Nanobody variants against a Psychromonas peptide ABC transporter ATP-binding protein

The target was the peptide ABC transporter ATP-binding protein from Psychromonas.

Target sequence: MQNLLNITNLAKEYRRSNGLFRSQLQDAYRNINFSLDKGKTLSIIGESGSGKSTLVQTIAGLRTQTHGEIYLHGKALSNVSLQERCKSIRMLFHAPSNSLNPKATIGRILTAPLELNSNFTAIEREVQIKKTLNLVGLLPDYLAFYPNMLSSVQQHQVALARAMILEPDIIIADEILAGLDISLRFKLVNLLLNIQEEKQVSYIMVAHNMSLVRHVSDNLIVMHQGNIVENDTTENVYNSPKSNKTKHLLQSHQPDYRK

Starting nanobody, numbered sequentially rather than by an antibody scheme: QWQLVESGGGLVQAGGSLRLSCTASGFISSFKLVGWYRQTAGNEREWVAFIARIDVTSYADSVKGRFTISRDNAKNTVYLQMNSLKPEDTAVYYCAAKLGGSLRFDEGTADYWGQGTPVTVSS

Folding the sequences together gives this model.
Amino acid sequence: MQNLLNITNLAKEYRRSNGLFRSQLQDAYRNINFSLDKGKTLSIIGESGSGKSTLVQTIAGLRTQTHGEIYLHGKALSNVSLQERCKSIRMLFHAPSNSLNPKATIGRILTAPLELNSNFTAIEREVQIKKTLNLVGLLPDYLAFYPNMLSSVQQHQVALARAMILEPDIIIADEILAGLDISLRFKLVNLLLNIQEEKQVSYIMVAHNMSLVRHVSDNLIVMHQGNIVENDTTENVYNSPKSNKTKHLLQSHQPDYRK
Amino acid sequence: QWQLVESGGGLVQAGGSLRLSCTASGFISSFKLVGWYRQTAGNEREWVAFIARIDVTSYADSVKGRFTISRDNAKNTVYLQMNSLKPEDTAVYYCAAKLGGSLRFDEGTADYWGQGTPVTVSS
């Protein structure tokens, strides 16, 4: 079985104005090398400004790297149209429920991607939608509802259904658990794990909650100032951190063992 | 590297049936879409049928009701059951697969192709 995603020597430079007629190159990230296997979860952590968001946006196709290459299924994404790439790698935004069109029914929200991106007939789209709702734990009865008629948990389930409806290989989750109460976080984490078990979708998670990172992540990357300073299994990073920045991050976010 | 191997082609009388098989070197369930194209001499390939990971199937209008696509993940094989065959179904049939992207098969954007298996329907 080949690796699903391979990142080779990826780098991103940008120009920053430093006064009239002056600019200088700054690295958002550099020397990025890692892989992700099918059905696995990779978490990326680091301080604000470490480059992690720019990196995942590059993988999602929202930004273009300056150097290096991204391979999906062994095919260089530079040789793949943006339209096709964006259907294989889907990004969930922070506060995913806010991305739901409040003037559309859940049925309309889920049908629209299929109308634009499939050969399915109306009957075939209905089958796909019902199977996807079941995957995320929603009943077909909710297809006639608008987003504001749903609970926060249900709105997140709809956002996940919309992300899954085109059967992507990778879902990028950028701080989707931030700011949620603990009950909702556990429900969403369990949902993500169930989807992964059933469909072997892979996750790239940018997250700050270290107890959840350890629970869901197979591999962990720590970024500092645009560089990878840790790249290992999640357990190895927790048990044997190599970088002082990693040790600091783990100490600041350690689970409470006094329970 | 994925490899697709077709079998089951041959000569058949009009009104008859054939079952084509496509076996993958990797897990067939890994493909986002798997299906068949066909090509007659001097013409472009046209898609015939495909099946998605979630087992939703789709068919070209010319074969609806006559052809059935199915998948057996345990045997790593996709089948095309072709019934009520007509002389115009005569073509080389290619297994094709798409690992990612959209759920569209009709644009000829498949990532992997078999070598093809000829089907001849005599009148």
């Amino acid at each position: 079985m080949q690796n699903l995603l391979n990142i080779t020597n990826l780098a991103k430079e940008y120009r920053r104005s430093n006064g009239l007629f002056r600019s200088q190159l700054q690295d958002a990230y550099r020397n990025i090398n890692f892989s992700l296997d099918k059905g696995k979860t990779l978490s990326i952590i680091g301080e604000s400004g470490s480059g992690k968001s720019t990196l995942v946006q590059t993988i999602a196709g929202l930004r273009t790297q300056t150097h290096g290459e991204i391979y999906l299924h062994g095919k260089a994404l530079s040789n793949v149209s943006l339209q096709e790439r964006c259907k294989s790698i889907r990004m969930l935004f922070h506060a995913p429920s806010n991305s739901l069109n409040p003037k559309a029914t859940i049925g309309r929200i889920l049908t629209a991607p299929l109308e634009l991106n499939s050969n399915f007939t109306a009957i075939e789209r209905e089958v796909q939608i019902k199977k996807t709702l079941n995957l995320v734990g929603l009943l077909p009865d909710y297809l006639a509802f608008y987003p504001n008629m749903l609970s926060s948990v249900q709105q997140h389930q709809v956002a996940l259904a919309r992300a899954m409806i085109l059967e992507p290989d990778i879902i990028i989750a950028d701080e989707i658990l931030a700011g949620l109460d603990i009950s909702l976080r556990f429900k969403l984490v369990n949902l993500l794990l169930n989807i992964q078990e059933e469909k072997q979708v892979s996750y790239i998670m940018v997250a700050h909650n270290m107890s959840l990172v350890r629970h869901v992540s197979d591999n962990l990357i720590v970024m500092h100032q645009g560089n990878i300073v840790e790249n290992d299994t999640t357990e190895n990073v927790y048990n044997s951190p190599k970088s002082n920045k990693t040790k600091h991050l783990l100490q600041s976010h350690q689970p409470d063992y006094r329970k | 590297q994925w490899q697709l191997v077709e079998s089951g082609g041959g000569l058949v009388q009009a009104g008859g049936s054939l079952r084509l098989s496509c076996t993958a070197s990797g897990f067939i369930s890994s493909f986002k879409l798997v299906g068949w194209y066909r090509q007659t001499a001097g013409n472009e390939r046209e898609w015939v049928a495909f099946i998605a990971r979630i087992d939703v199937t789709s068919y070209a209008d010319s074969v609806k009701g006559r052809f059935t696509i199915s998948r057996d993940n345990a045997k790593n094989t996709v089948y095309l059951q072709m019934n009520s065959l007509k002389p115009e179904d005569t073509a080389v049939y290619y297994c094709a697969a798409k690992l990612g992207g959209s759920l569209r098969f009709d644009e000829g954007t498949a990532d992997y192709w078999g070598q093809g298996t000829p089907v001849t329907v005599s009148s």

All structures and changes in binding described here were predicted computationally, and none was confirmed by measurement.

The first trial was V56M in CDR2 of the binder, where valine rested against target F120, E124, V127 and Q128. The replacement was predicted to hurt binding. No reliable bound structure emerged, but the site may suit a compact side chain better than a long, flexible one. The starting nanobody remained the parent sequence, meaning the best design so far and the basis for the next trial.

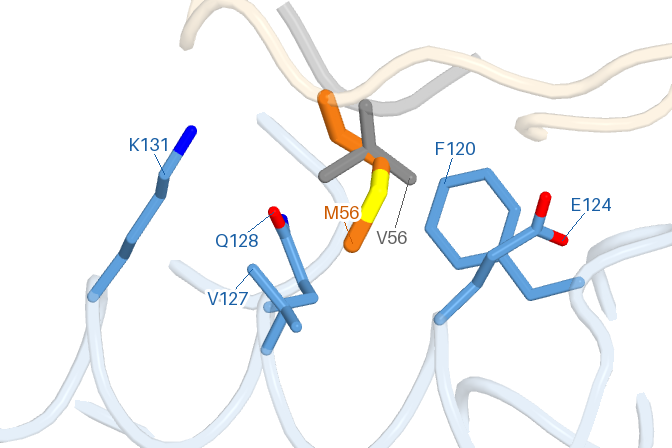
V56M beside target F120, E124, V127 and Q128, with the old side chain gray, the new one orange and target residues blue. Each close-up shows one of several predicted models, with close polar atoms joined by dashes; some don't hold up in repeat predictions, and the text doesn't count them.

Next came G101D in CDR3, where the glycine backbone hydrogen-bonded to target S88. The modelled complex was less stable, and its geometry was uncertain. Aspartate may have crowded the loop or brought a negative charge too near target E84. Glycine stayed.

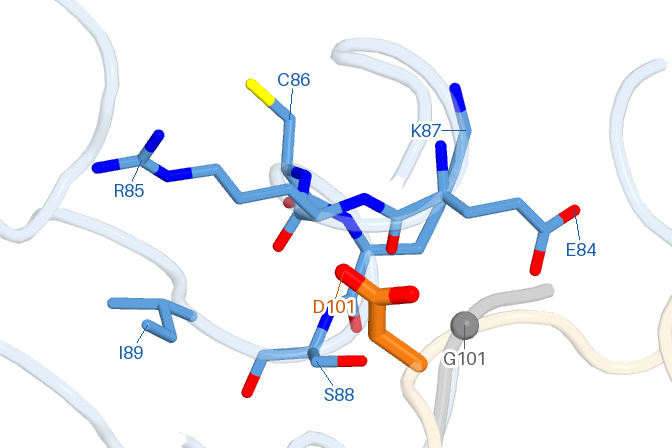
G101D overlaid on the parent's pose, near target E84, K87 and S88.

A52K replaced a CDR2 alanine that only grazed target F120 and E167. There was reason to expect weaker binding, and the replacement was dropped. The variant could not be placed with confidence, though lysine was plausibly too long for the available space.

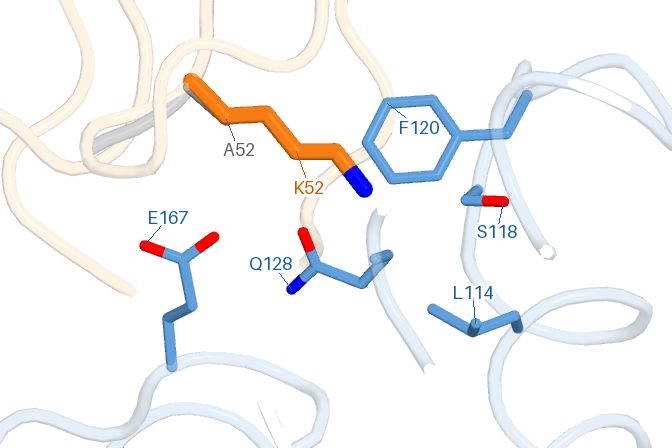
A52K overlaid on the parent's pose, near target F120, Q128 and E167.

D106T changed a CDR3 aspartate that lay against target N119 and hydrogen-bonded to it. The variant was predicted to associate about as readily as the parent sequence, which was retained. Threonine made only glancing contact with target N119, suggesting that the original hydrogen bond contributed little.

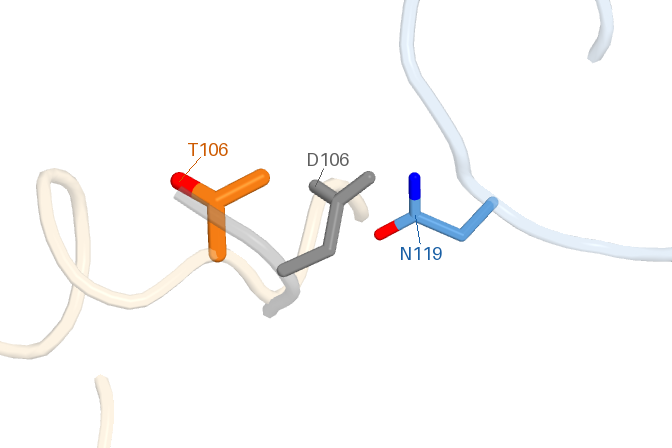
D106T beside target N119.

S102A altered a CDR3 serine that touched target N117 and hydrogen-bonded through its backbone to target E84. The computed result was weaker binding, so serine stayed. There was no dependable pose, and since alanine could in principle make the same backbone bond, the contacts did not explain the loss.

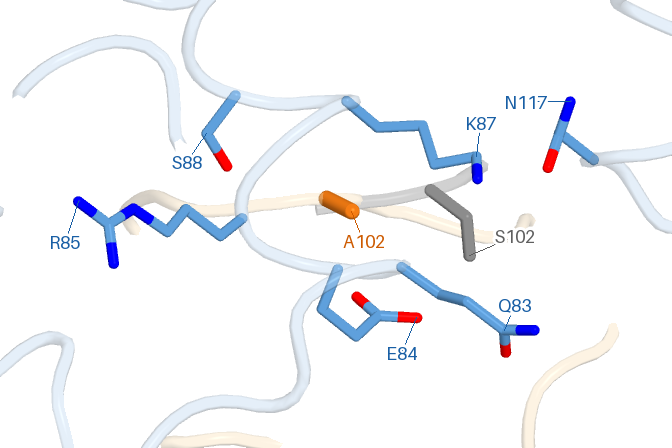
S102A overlaid on the parent's pose, near target E84 and N117.

G100I added a side chain at a CDR3 position that had only brushed target E84, S88 and D169. Predicted affinity rose relative to the parent sequence. Isoleucine settled against target L72, K75 and V80, while binder R104 gained a backbone-to-backbone hydrogen bond with target N117. The likely benefit was burial of a nonpolar patch, to which the hydrocarbon part of a lysine can contribute. G100I was carried forward.

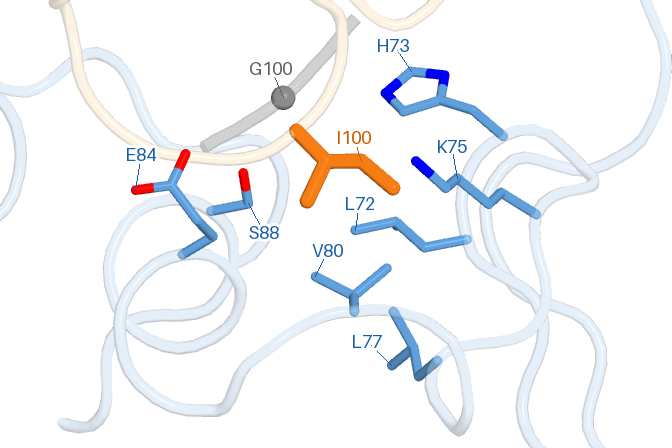
G100I among target L72, K75, V80, E84 and S88.

A52N returned to the alanine lying lightly against target F120 and E167. This replacement was predicted to help binding greatly. Asparagine hydrogen-bonded to target Q128 and E167 and packed against the latter, although binder W2, I54 and L103 lost their respective packing with target M1, E167 and F120. A short amide that both donates and accepts hydrogen bonds apparently fitted a polar gap that alanine left empty and lysine could not fit. The parent sequence became A52N/G100I.

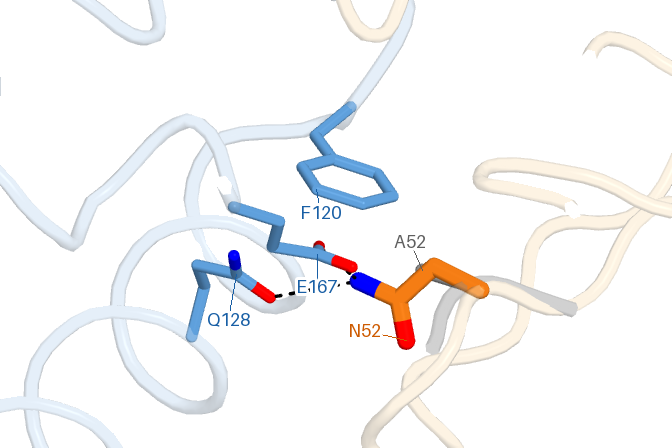
A52N beside target F120, Q128 and E167.

K32W moved to CDR1, where lysine hydrogen-bonded to the backbone of target K87 and L166 and leaned on target E167. Following the replacement, the modelled complex was far less stable. No trustworthy arrangement was found. A bulky indole probably could not reproduce the way lysine's charged tip bridged backbone carbonyls, and lysine stayed.

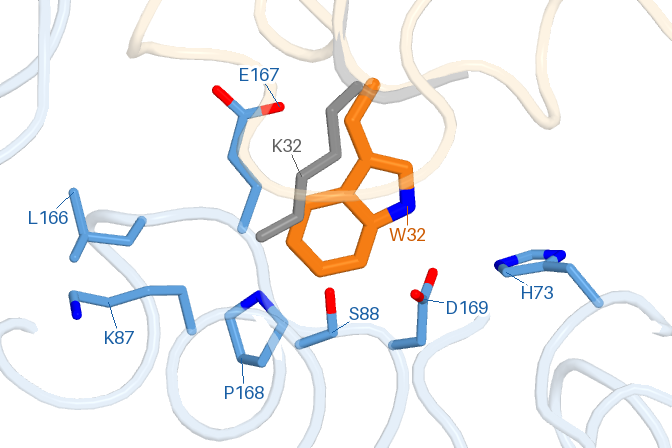
K32W overlaid on the parent's pose, near target K87, L166 and E167.

V56F put an aromatic ring in place of the valine contacting target F120, E124, V127 and Q128. Binding was expected to be much weaker, so valine was kept. Of those partners, phenylalanine retained only E124. Binder N52 lost its hydrogen bonds to target Q128 and E167, and binder F50 lost its packing with target F120. New contacts from binder N52 and L103 to target F120, and a salt bridge from binder R53 to target E167, evidently did not compensate. Together with V56M, this suggested that extra bulk here disturbed the surrounding fit.

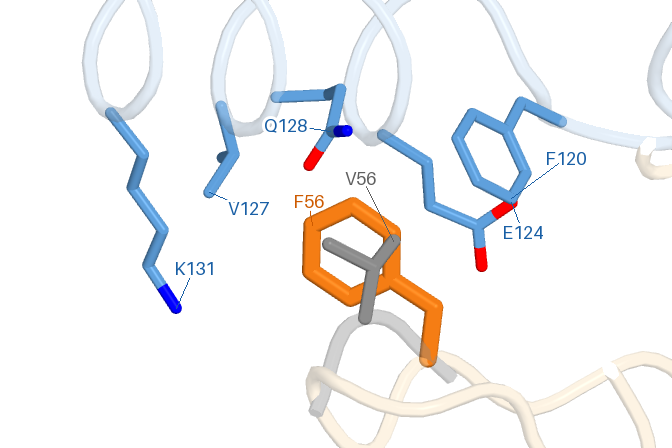
V56F beside target F120, E124, V127 and Q128.

R104K exchanged a CDR3 arginine that lay along target N117 and S118 and shared a backbone hydrogen bond with N117. The variant was predicted to bind about as readily as the parent sequence and was not adopted. Lysine preserved those contacts, touched target N119 and hydrogen-bonded to the backbone of target L116. Either long, positively charged side chain seemed adequate, and the added contacts brought no clear advantage.

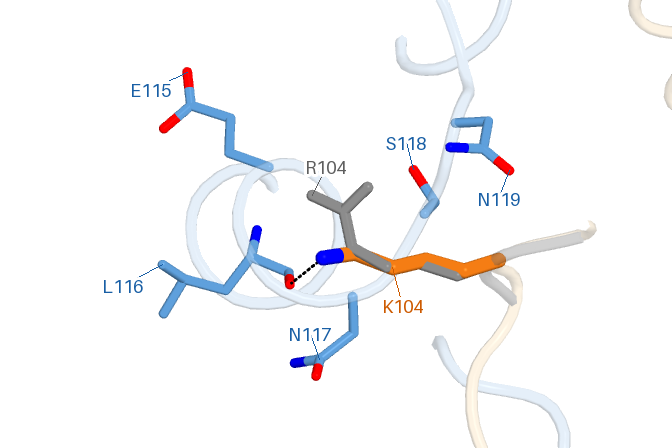
R104K beside target L116, N117, S118 and N119.

R104Y replaced the same arginine alongside target N117 and S118. Computed binding was far weaker, with no credible pose to inspect. Since lysine was tolerated, the likely problem was lost charge, lost flexibility or the width of the ring. Arginine remained.

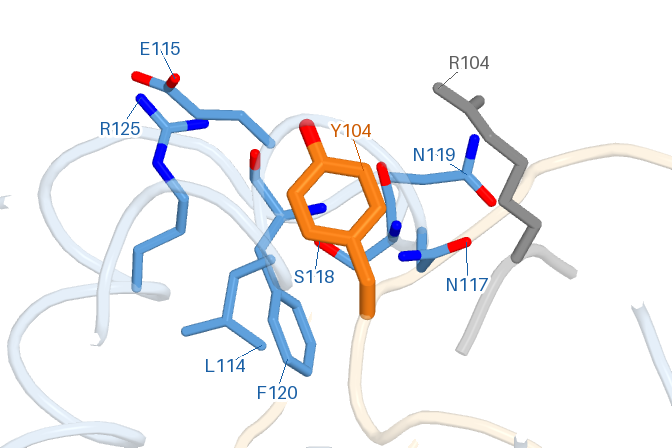
R104Y overlaid on the parent's pose, near target E115, N117, S118 and N119.

L103K changed the neighbouring CDR3 leucine, which nestled against target S118 and L166 and made a backbone-to-backbone hydrogen bond with target N117. Predicted affinity fell sharply, and leucine was retained. The new contacts were uncertain, but placing a charge in a partly nonpolar site would be expected to cost energy.

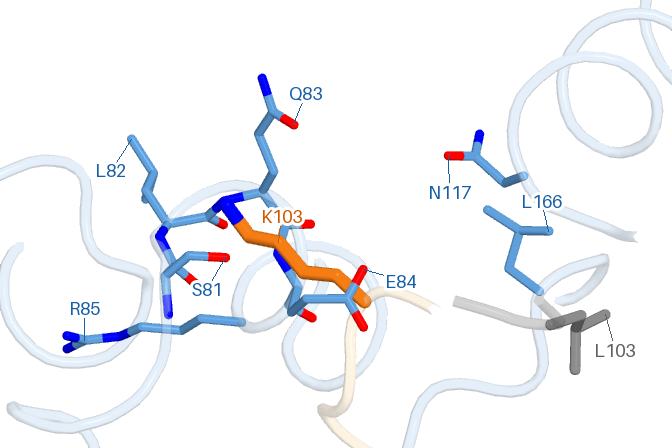
L103K overlaid on the parent's pose, near target E84, N117 and L166.

K32V revisited the lysine that touched target E167 and bonded to the backbone of target K87 and L166. It was predicted to hurt binding severely and was discarded. The bound geometry was unresolved, but valine has neither lysine's reach nor a side-chain donor. With both a smaller and a larger replacement faring badly, loss of the amino group was the simplest explanation.

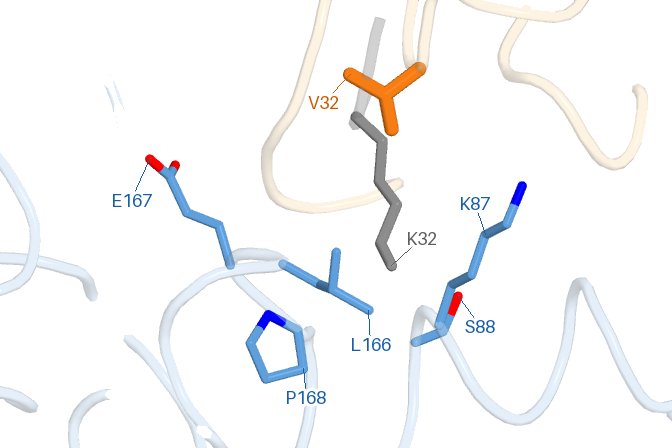
K32V near target K87, L166 and E167.

R53Y replaced a CDR2 arginine that formed a salt bridge with target D169 and hydrogen bonds with target E167. The resulting complex was predicted to be much less stable. Tyrosine merely rested on target E167, suggesting that packing could not substitute for arginine's charge and hydrogen bonding at this acidic loop. Arginine stayed.

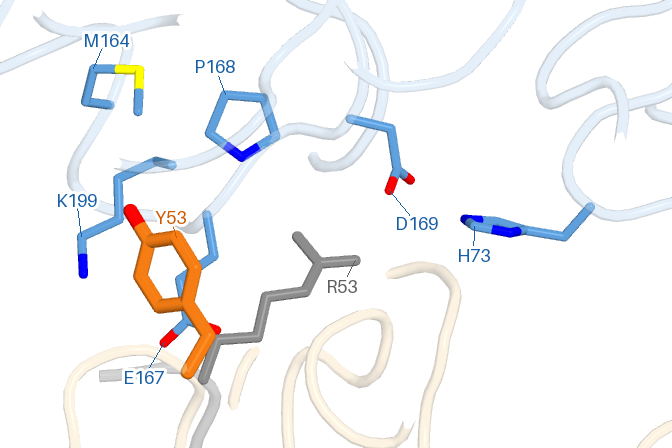
R53Y beside target E167, P168 and D169.

L103S substituted serine for the leucine contacting target N117, S118 and L166. There was reason to expect far weaker binding, and the parent sequence was unchanged. No convincing pose was obtained. Serine is uncharged, so this result and L103K together pointed to a need for hydrophobic bulk, beyond simply avoiding a charge.

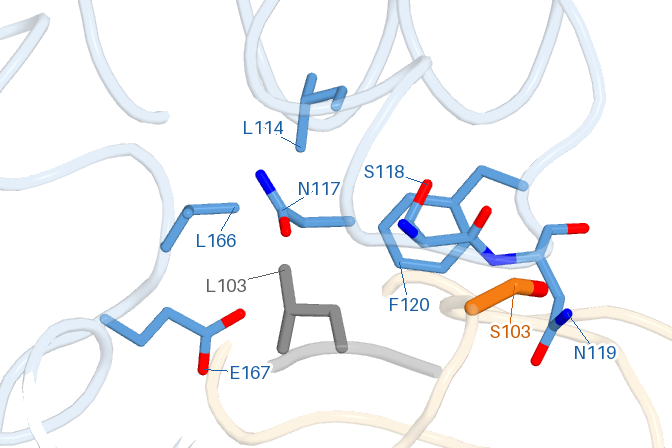
L103S overlaid on the parent's pose, near target N117, S118, F120 and L166.

I54Y changed a CDR2 isoleucine that sat against target Q128, K131 and K199, with a hydrogen bond from its backbone to K131. The variant was predicted to associate more readily than the parent sequence and was kept. Tyrosine preserved that bond, packed against target Q128, E167 and K199, and hydrogen-bonded to the backbone of target M164. Elsewhere, binder S29 gained a hydrogen bond to target K38 and binder V56 reached target K131, while binder K98 lost its salt bridge to target E84 and binder R104 lost its contacts with target N117. The ring probably helped by supplying packing surface while positioning a hydroxyl, although the other shifts may also have mattered.

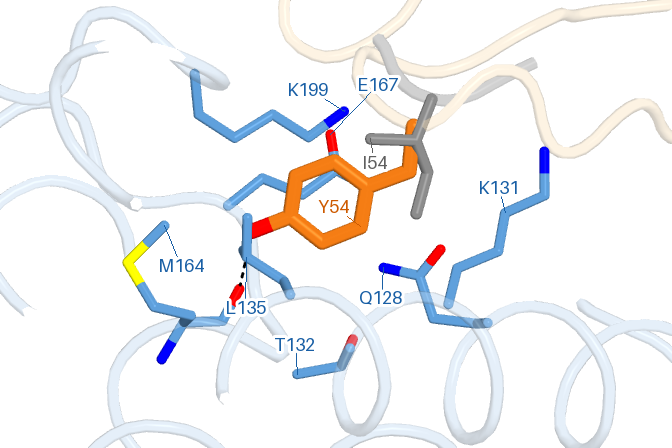
I54Y among target Q128, K131, M164, E167 and K199.

The best design overall was A52N/I54Y/G100I, with a confidently modelled interface and far better predicted binding than the starting nanobody.

Final sequence: QWQLVESGGGLVQAGGSLRLSCTASGFISSFKLVGWYRQTAGNEREWVAFINRYDVTSYADSVKGRFTISRDNAKNTVYLQMNSLKPEDTAVYYCAAKLIGSLRFDEGTADYWGQGTPVTVSS

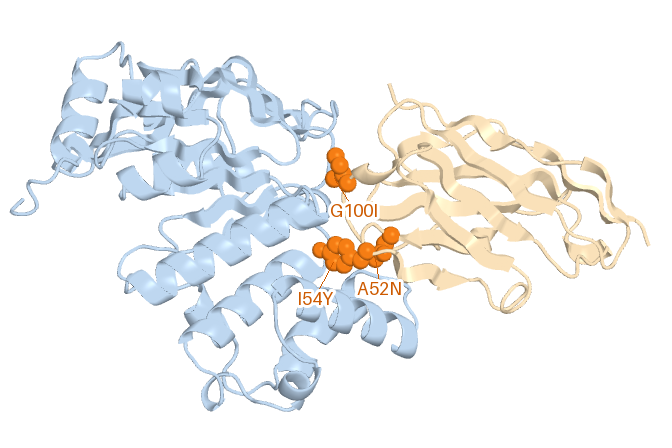
The whole final complex, with the target pale blue, the binder pale orange and the A52N/I54Y/G100I side chains as orange spheres.

Taken together, the predictions favored a binder that met the target's L166 to D169 loop with well-placed polar groups. That meant lysine at binder position 32 for backbone carbonyls, asparagine at 52 to link target Q128 and E167, and arginine at 53 to pair with target D169. Around these, they favored tyrosine at binder position 54, compact valine at 56, and hydrophobic side chains in CDR3, with isoleucine at 100 against target L72 and K75 and leucine at 103 against target S118 and L166.

The predictions allowed arginine or lysine at binder position 104 and aspartate or threonine at 106, while preferring glycine at 101 and serine at 102 over the single alternative tried at each. They argued against lysine at 52, larger residues at 56, polar or charged residues at 103, tyrosine at 104, and giving up the basic side chains at 32 and 53.